# Recognising a Cas2 Surface: A Three-Helix Minibinder Revised Round by Round

## The starting design and how it sits

The target is Cas2, a CRISPR-associated endoribonuclease from Cyanophyceae, and the binder is a minibinder of 68 residues. The structures and the outcomes described here are all computed: each round reports a predicted change in binding, not a measured one.

Target sequence: MRGVKSTFIFDSQQKSPEAITHTGQKIDVFYVVTYDIVCDRRRKKVSDLLEGYGQRVQYSVFECVLTKAQYKQLCTRMKERVNLDEDSIRFYPISDHTLGQVELWGGKDLTKPPSSTIV

Starting binder sequence: SPQEREARRLYDRVRALARAQGDDDLLRLGRERFEEFQSASGLIAPIIRPHSVRSLARALRELERRAQ

Backbone model:
């Protein structure tokens, strides 16, 4: 398989990378959302908003699985809650290929088991 | 690790300056970012650790600006 050139078009600059399909079906995208907000009131509003879309995984980090429509809605509601002069919010779309490829590297075939000759 | 040493240096500076200035918000933010850095693991660690370092660096720049 030549994953880069034939099946997927990955736009590294797009905020919402898309799996290329023309079936018209909704495609969920995995997002990591980080925020850096000092003001307690705004930070609580942002975290409460994100609880409706995903799961907190660290103090200031969420994981959300969103359709394109949900992502647009989240962005609109986020803008209502933040002060862009003081706050920083980042949305990292993670492709299915990237997620699957990391699992393939995760210690299975890169390091042979102790019953093999390993140098 | 160099990244961990950088995060610790940034956090120590943020903690000292935030305490000196009585900024409880930045003191708490610094503690949370460093704890997030230390606990980051798995697939998203390469996102969490740089995020924590950037947040600490931003907090430090603000605290230093106020001290001048």

The starting design met the target through helix 2, helix 3 and the loop between them. In the loop, Leu43 lay against the target's Leu99 and Val102, and Ile44 against its Val32. Helix 2 supplied mostly charged residues: Arg28 formed a salt bridge with the target's Asp40, while Glu32, Glu35 and Glu36 gathered around its Tyr59 and Ser60. Helix 3 began with two isoleucines, Ile47 and Ile48, on the target's valines, and continued with His51, Arg54, Ser55 and Arg58, which faced its Thr34, Arg90, Asp36 and Glu86. The site was therefore greasy at one end and polar along much of the rest. Helix 1 stayed clear of the target.

In each round, one or two changes were made to the best design so far, called the running best. Residues named in a change always belong to the binder.

## The loop and helix 3

The first round combined Ile44Ala/Ile47Leu. Ile44, in the loop, rested on the target's Val32; Ile47, at the start of helix 3, touched both Val32 and Tyr92. For the Ile44Ala/Ile47Leu variant, we'd expect binding to be far weaker than the running best's, so the starting design was kept. Leu47 held both of its contacts in the model, whereas Ala44 had no lasting contact with the target. The smaller alanine probably left Val32 less well covered, though the two changes were not separated.

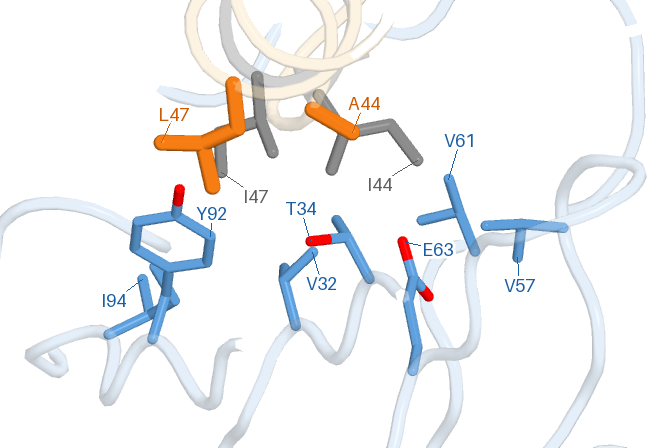
Close-up of Ile44Ala/Ile47Leu, with the old side chains in gray, the new ones in orange and the target's residues, including Val32 and Tyr92, in blue. Only one of the repeated predictions is pictured each time, with dashes for its possible hydrogen bonds; the discussion ignores those that don't recur across predictions.

The next round made one change, Ser55Leu, in helix 3. Ser55 had formed a hydrogen bond with the target's Asp36. Binding after Ser55Leu was predicted to be far weaker, and the running best stayed the same. The model gave no reliable placement for the variant, so its new contacts cannot be described. A likely reason is that leucine, larger than serine and unable to hydrogen bond through its side chain, poorly suits a position facing an acidic residue.

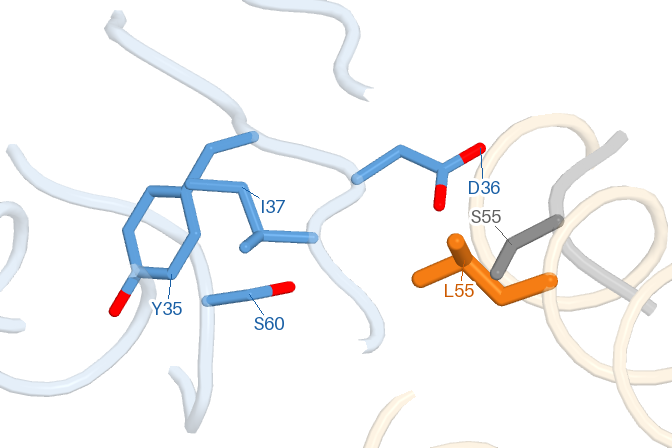
Close-up of Ser55Leu beside the target's Tyr35, Asp36, Ile37 and Ser60.

The third round returned to the loop, with Leu43Trp. Leu43 had touched the target's Leu99 and Val102. In comparison to the running best, the binder carrying Leu43Trp showed a predicted gain in affinity for the target, and it became the new running best. Trp43 lay against the target's Phe30, Val32, Ile94, Val102 and Leu110, a broader set than leucine had reached. The gain probably reflects the larger nonpolar surface of tryptophan in a greasy part of the site.

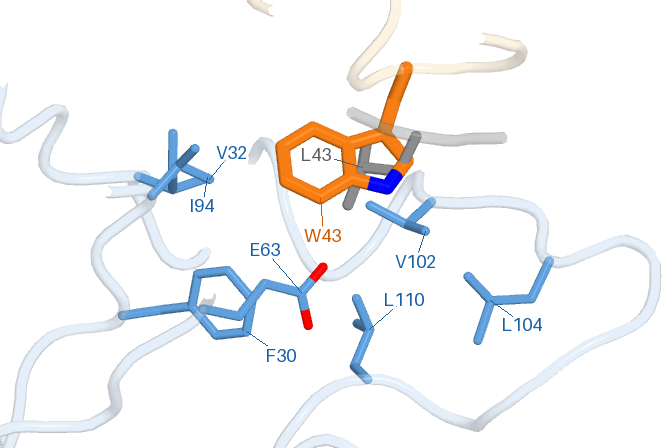
Close-up of Leu43Trp among the target's Phe30, Val32, Ile94, Val102 and Leu110.

## Helix 2 at Tyr59 and Ser60, with helix 3 alongside

With Trp43 in place, Glu35Asn/Glu36Leu altered two neighbors on helix 2. Glu35 was hydrogen bonded to the target's Tyr59 and lay against it. Glu36 touched Gln58, Tyr59 and Ser60, with hydrogen bonds to the backbone of Tyr59 and Ser60 and to the side chain of Ser60. The Glu35Asn/Glu36Leu mutant should bind the target far less avidly than the running best, by prediction, and was dropped. Its pose was too uncertain to read contacts from. Both changes removed a negative charge, and leucine also gave up side-chain hydrogen bonding, which may account for the loss; the share of each is unknown.

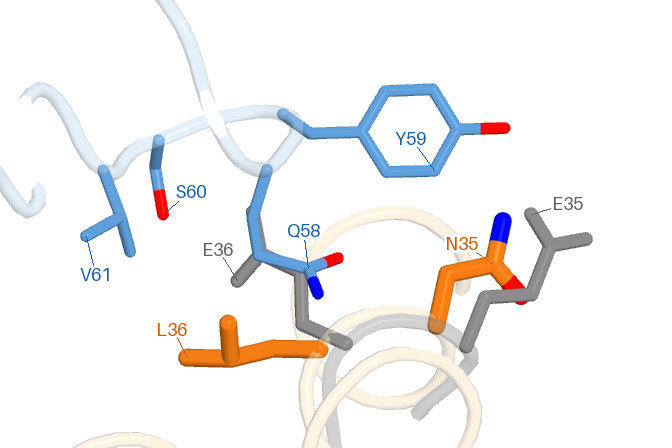
Close-up of Glu35Asn/Glu36Leu, laid onto the earlier design's pose, near the target's Gln58, Tyr59 and Ser60.

Asp25Val/His51Ser followed, one change on each of the two contacting helices. Asp25 sat close to the target's Asp40, a pairing of like charges. His51 touched Thr34 and Tyr35 and was hydrogen bonded to Ser60. For the Asp25Val/His51Ser variant, we'd expect binding to be far weaker than the running best's, and the design was not carried forward. No trustworthy pose came with it. Serine is much smaller than histidine and may have covered less of the target, but valine's part in the loss cannot be separated out.

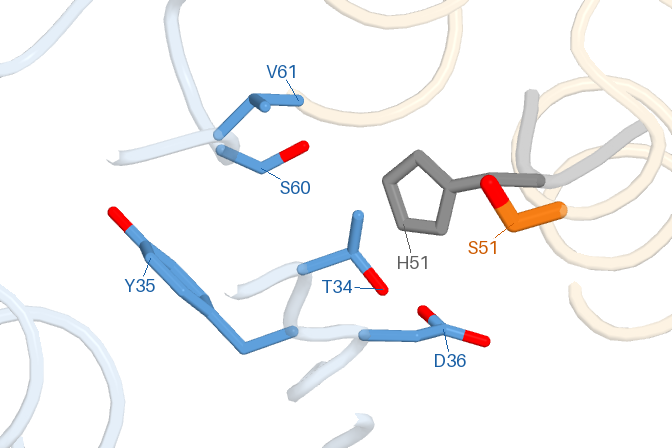
Close-up of Asp25Val/His51Ser, laid onto the earlier design's pose, with the target's Thr34, Tyr35 and Ser60.

Arg58Pro came next, farther along helix 3. Arg58 formed a salt bridge with the target's Asp36 and a hydrogen bond to the backbone of Glu86. Binding after Arg58Pro was predicted to be far weaker, so Arg58 stayed. The variant's position on the target was not predicted with confidence. Proline has no positive charge to offer Asp36, which is probably part of the problem.

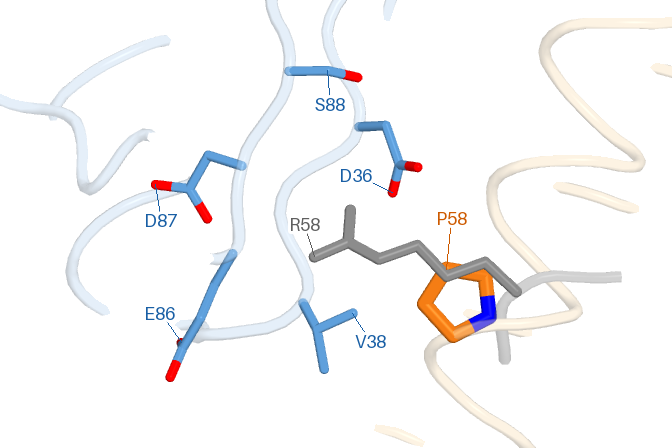
Close-up of Arg58Pro near the target's Asp36, Val38 and Glu86.

Glu32Phe/Arg33Ser altered another pair on helix 2. Glu32 lay against the target's Tyr59, and Arg33 was hydrogen bonded to Ser60. In comparison to the running best, the binder carrying Glu32Phe/Arg33Ser showed a large predicted loss of affinity for the target, and the running best stood. The placement was again unreliable. An aromatic residue beside Tyr59 looks plausible on paper, and the contacts do not say why this pair did so poorly.

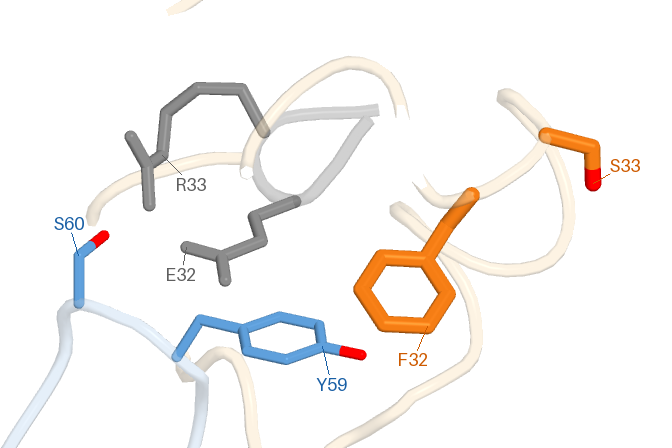
Close-up of Glu32Phe/Arg33Ser, laid onto the earlier design's pose, with the target's Tyr59 and Ser60.

Glu36Asn/Arg58Tyr returned to two positions already described: Glu36, with its hydrogen bonds around the target's Tyr59 and Ser60, and Arg58, with its salt bridge to Asp36. The Glu36Asn/Arg58Tyr mutant should, on the model's evidence, bind the target far less avidly than the running best, which was therefore retained. New contacts could not be assigned. Each change replaced a charged side chain with a neutral one, a plausible source of the loss, but the two effects remain entangled.

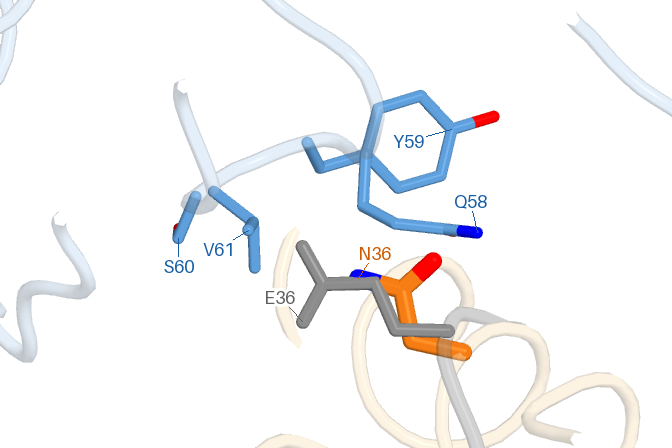
Close-up of the Glu36Asn change near the target's Gln58, Tyr59 and Ser60.

## Charged and greasy contacts on both helices

Arg54Asp reversed a charge on helix 3. Arg54 lay against the target's Arg90 even though both are positive. For the Arg54Asp variant, we'd expect binding to be far weaker than the running best's, and arginine was kept. The model did not settle on a dependable pose. An acidic residue near Arg90 might have been expected to help, so charge alone does not explain the result; the shorter aspartate may simply have lost the contact that arginine's long chain made.

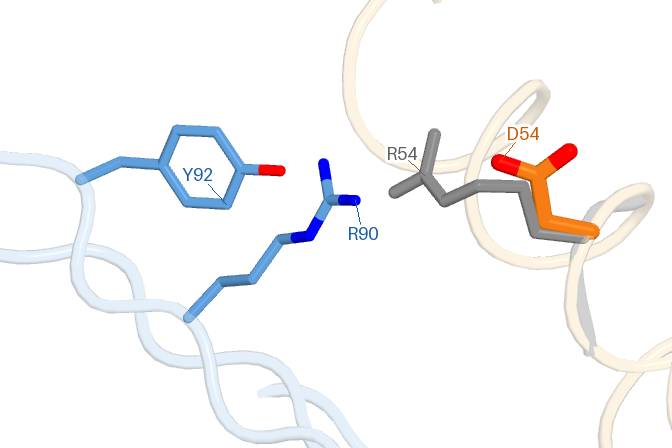
Close-up of Arg54Asp, laid onto the earlier design's pose, with the target's Arg90 and Tyr92.

Arg28Lys/Ser55Tyr joined a mild change on helix 2 to a bulky one on helix 3. Arg28 held a salt bridge with the target's Asp40 while lying close to the like-charged Arg43. Ser55 was hydrogen bonded to Asp36 and touched it. Binding after Arg28Lys/Ser55Tyr was predicted to be far weaker, and neither change was carried forward. How the variant would sit remained unclear. Since lysine keeps the positive charge, the much larger tyrosine is the more obvious suspect, but the round does not prove it.

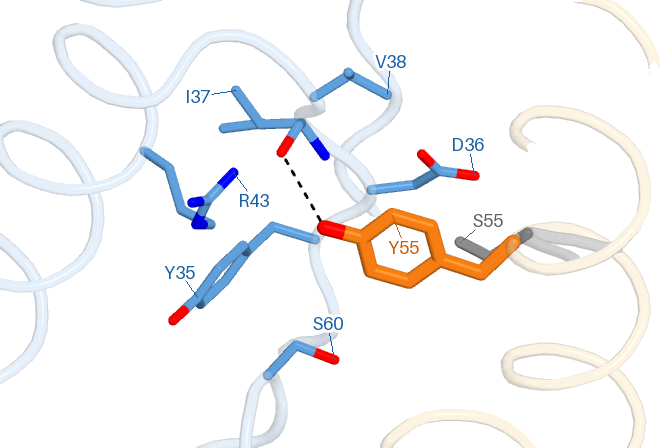
Close-up of the Ser55Tyr change beside the target's Tyr35, Asp36 and Val38.

Leu29Ile/Ile44Glu altered two nonpolar positions. Leu29, on helix 2, rested on the target's Val38, and Ile44, in the loop, on Val32. In comparison to the running best, the binder carrying Leu29Ile/Ile44Glu showed a large predicted loss of affinity for the target, leaving the running best in place. No firm pose emerged. A charged glutamate is a poor match for nonpolar Val32, which may explain much of the loss, though Leu29Ile was never tried alone.

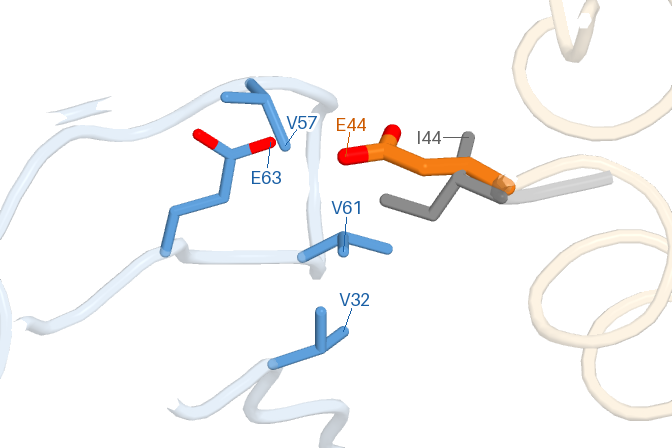
Close-up of the Ile44Glu change, laid onto the earlier design's pose, near the target's Val32, Val57 and Val61.

## Helix 1 and the outlying positions

Asp12Glu/Ala59Ile paired a residue on helix 1 with one on helix 3. Neither Asp12 nor Ala59 had a lasting contact with the target. The Asp12Glu/Ala59Ile mutant should, by prediction, bind the target more avidly than the running best, and it took over that role, with Trp43 retained. Glu12 still touched nothing on the target, while Ile59 made a marginal contact with Val38. Elsewhere, Arg58 now also lay against Asp36, Leu26 and Leu29 left Val38, Leu29 moved to Arg43, and Arg33 exchanged its hydrogen bond to Ser60 for a place near the like-charged Arg43. Isoleucine's added nonpolar surface near Val38 may have helped, but the contacts explain the gain only in part, and the two changes were not separated.

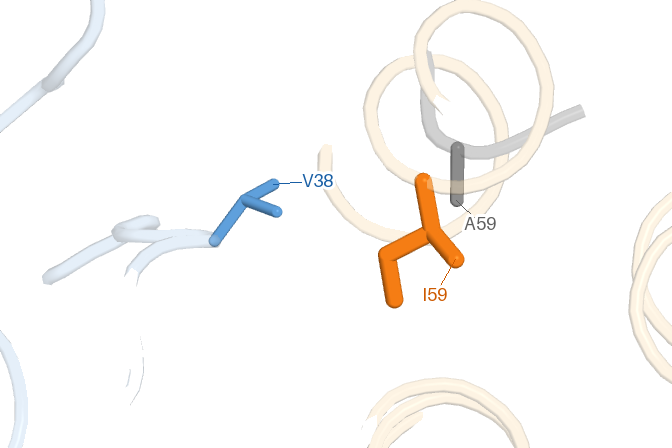
Close-up of Ala59Ile near the target's Val38.

Phe34Leu/Arg49Tyr was built on this new running best. Phe34, on helix 2, and Arg49, on helix 3, both lacked lasting contact with the target. For the Phe34Leu/Arg49Tyr variant, we'd expect binding to be on par with the running best's, so there was no cause to replace it. The new residues did not touch the target either. Some neighboring contacts shifted in the model, including the loss of Arg28's salt bridge with Asp40 and of Ser39's hydrogen bond to Gln58, with no clear net effect. Positions away from the contact surface would be expected to matter less.

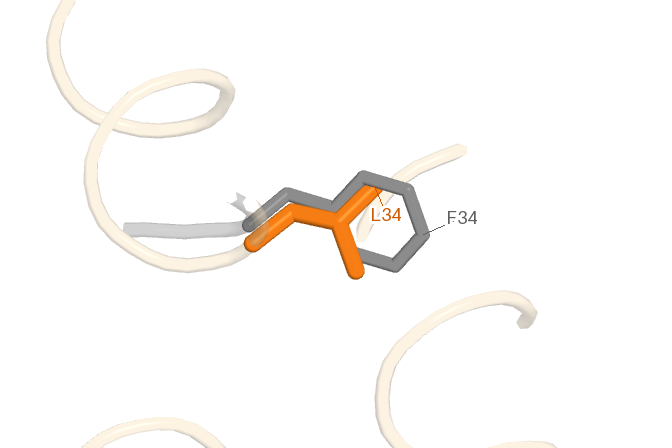
Close-up of Phe34Leu, with no target residue close enough to be drawn.

## Helices 2 and 3 revisited

Arg33Asn/His51Tyr changed one residue on each helix. Arg33 now sat near the target's Arg43, and His51 touched Thr34 and Tyr35 and was hydrogen bonded to Ser60. Binding after Arg33Asn/His51Tyr was predicted to be far weaker, and the running best was unchanged. The model could not place the variant securely. Tyrosine is larger than histidine and may have fitted this spot badly, but asparagine's contribution is unknown.

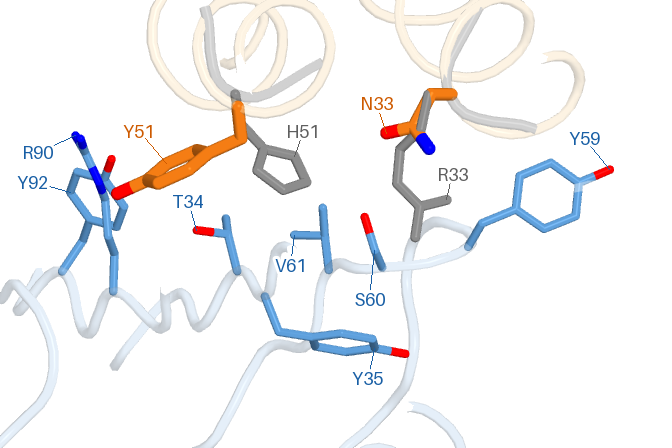
Close-up of Arg33Asn/His51Tyr, laid onto the earlier design's pose, with the target's Thr34, Tyr35, Ser60 and Arg90.

Glu32Phe was then tried on its own. Glu32 still rested against the target's Tyr59. In comparison to the running best, the binder carrying Glu32Phe showed a large predicted loss of affinity for the target, and glutamate was kept. There was no reliable pose to compare. This change alone is thus enough for a large predicted loss. Phenylalanine's lack of charge and polarity may be to blame, although the single contact with Tyr59 does not establish that.

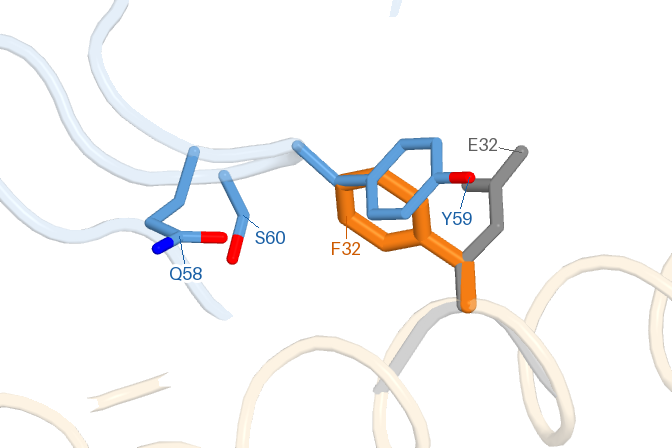
Close-up of Glu32Phe, laid onto the earlier design's pose, near the target's Gln58, Tyr59 and Ser60.

Phe34Leu was also tried by itself. Phe34 had no lasting contact with the target. The Phe34Leu mutant should, in the model, bind the target just as the running best does, and it was not adopted. Leu34 made no contact either, and the only shift elsewhere was that Arg33 no longer sat close to the target's Arg43. Both side chains are nonpolar, which may be why the exchange was tolerated.

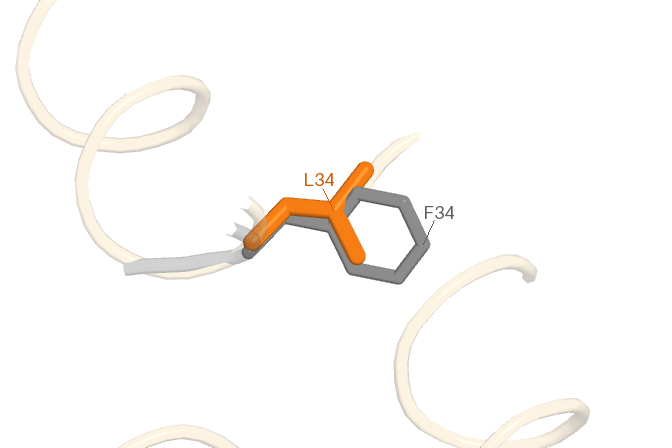
Close-up of Phe34Leu, with no target residue near enough to be drawn.

Glu36Gln/Ser55Val combined two positions seen before. In the running best, Glu36 had its hydrogen bonds around the target's Tyr59 and Ser60, and Ser55 its hydrogen bond to Asp36. For the Glu36Gln/Ser55Val variant, we'd expect binding to be far weaker than the running best's, and it was set aside. Its pose could not be trusted. Glutamine is close to glutamate in size but lacks its charge, while valine cannot hydrogen bond through its side chain; either loss could matter, and the round does not divide them.

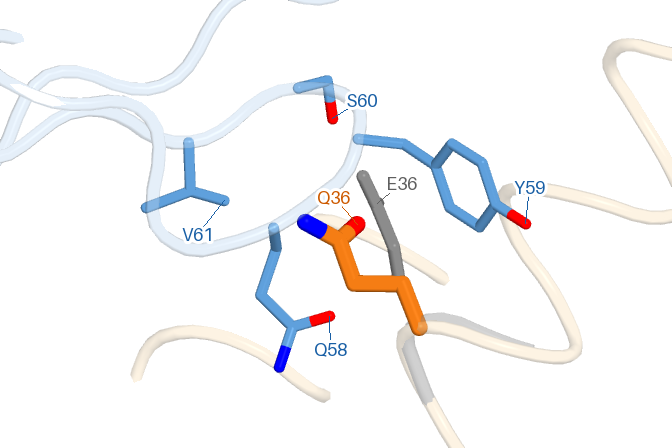
Close-up of Glu36Gln/Ser55Val, laid onto the earlier design's pose, with the target's Gln58, Tyr59 and Ser60.

The overall best design was therefore the one carrying Leu43Trp, Asp12Glu and Ala59Ile. It was predicted to bind far more strongly than the starting design, with a confidently modelled interface.

Final binder sequence: SPQEREARRLYERVRALARAQGDDDLLRLGRERFEEFQSASGWIAPIIRPHSVRSLARILRELERRAQ

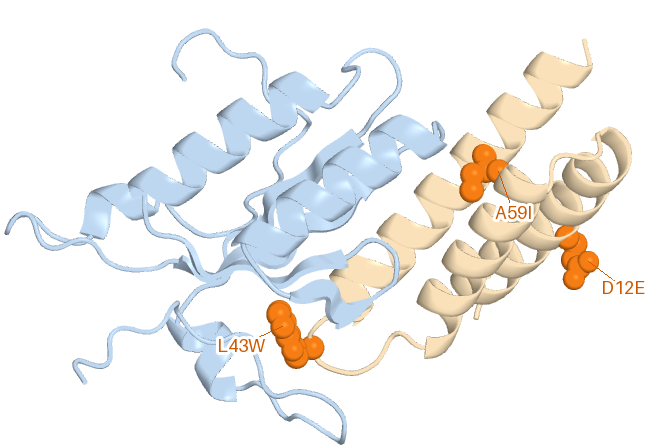
The whole final complex, with the target in pale blue, the binder in pale orange and the side chains at positions 12, 43 and 59, which differ from the start, as orange spheres.

## What this target wants from a binder

The predictions favor a large, nonpolar side chain at position 43 of the binder, where tryptophan spans the target's Phe30, Val32, Ile94, Val102 and Leu110. Next to it, position 44 appears to want a nonpolar residue with some bulk: alanine and glutamate both accompanied large losses, though each came with a second change. Ile47 also faces Val32 and Tyr92, but its own importance was not isolated.

Along helix 2, the predictions favor keeping the acidic residues that face the target's Tyr59 and Ser60. The evidence is firmest at position 32, where phenylalanine alone was costly. At position 36, leucine, asparagine and glutamine all came with large losses, but always beside another change.

On helix 3, position 55 favors a small polar residue by the target's Asp36. Leucine alone was costly there, and the pairs containing tyrosine or valine also fared badly. Position 58 favors arginine, which can answer the charge of Asp36; proline alone was costly, and tyrosine did poorly in a pair. Arginine is also preferred over aspartate at position 54, despite the nearby Arg90. Histidine at position 51 looks worth keeping, although serine and tyrosine were tried only in pairs.

Outside the contact surface there is more freedom. Leucine was tolerated at position 34, and the pair at positions 12 and 59 brought a predicted gain whose source remains unresolved. On these predictions, the main things to avoid are greasy replacements among the polar contacts and, with less certainty, small or charged ones where the loop meets Val32.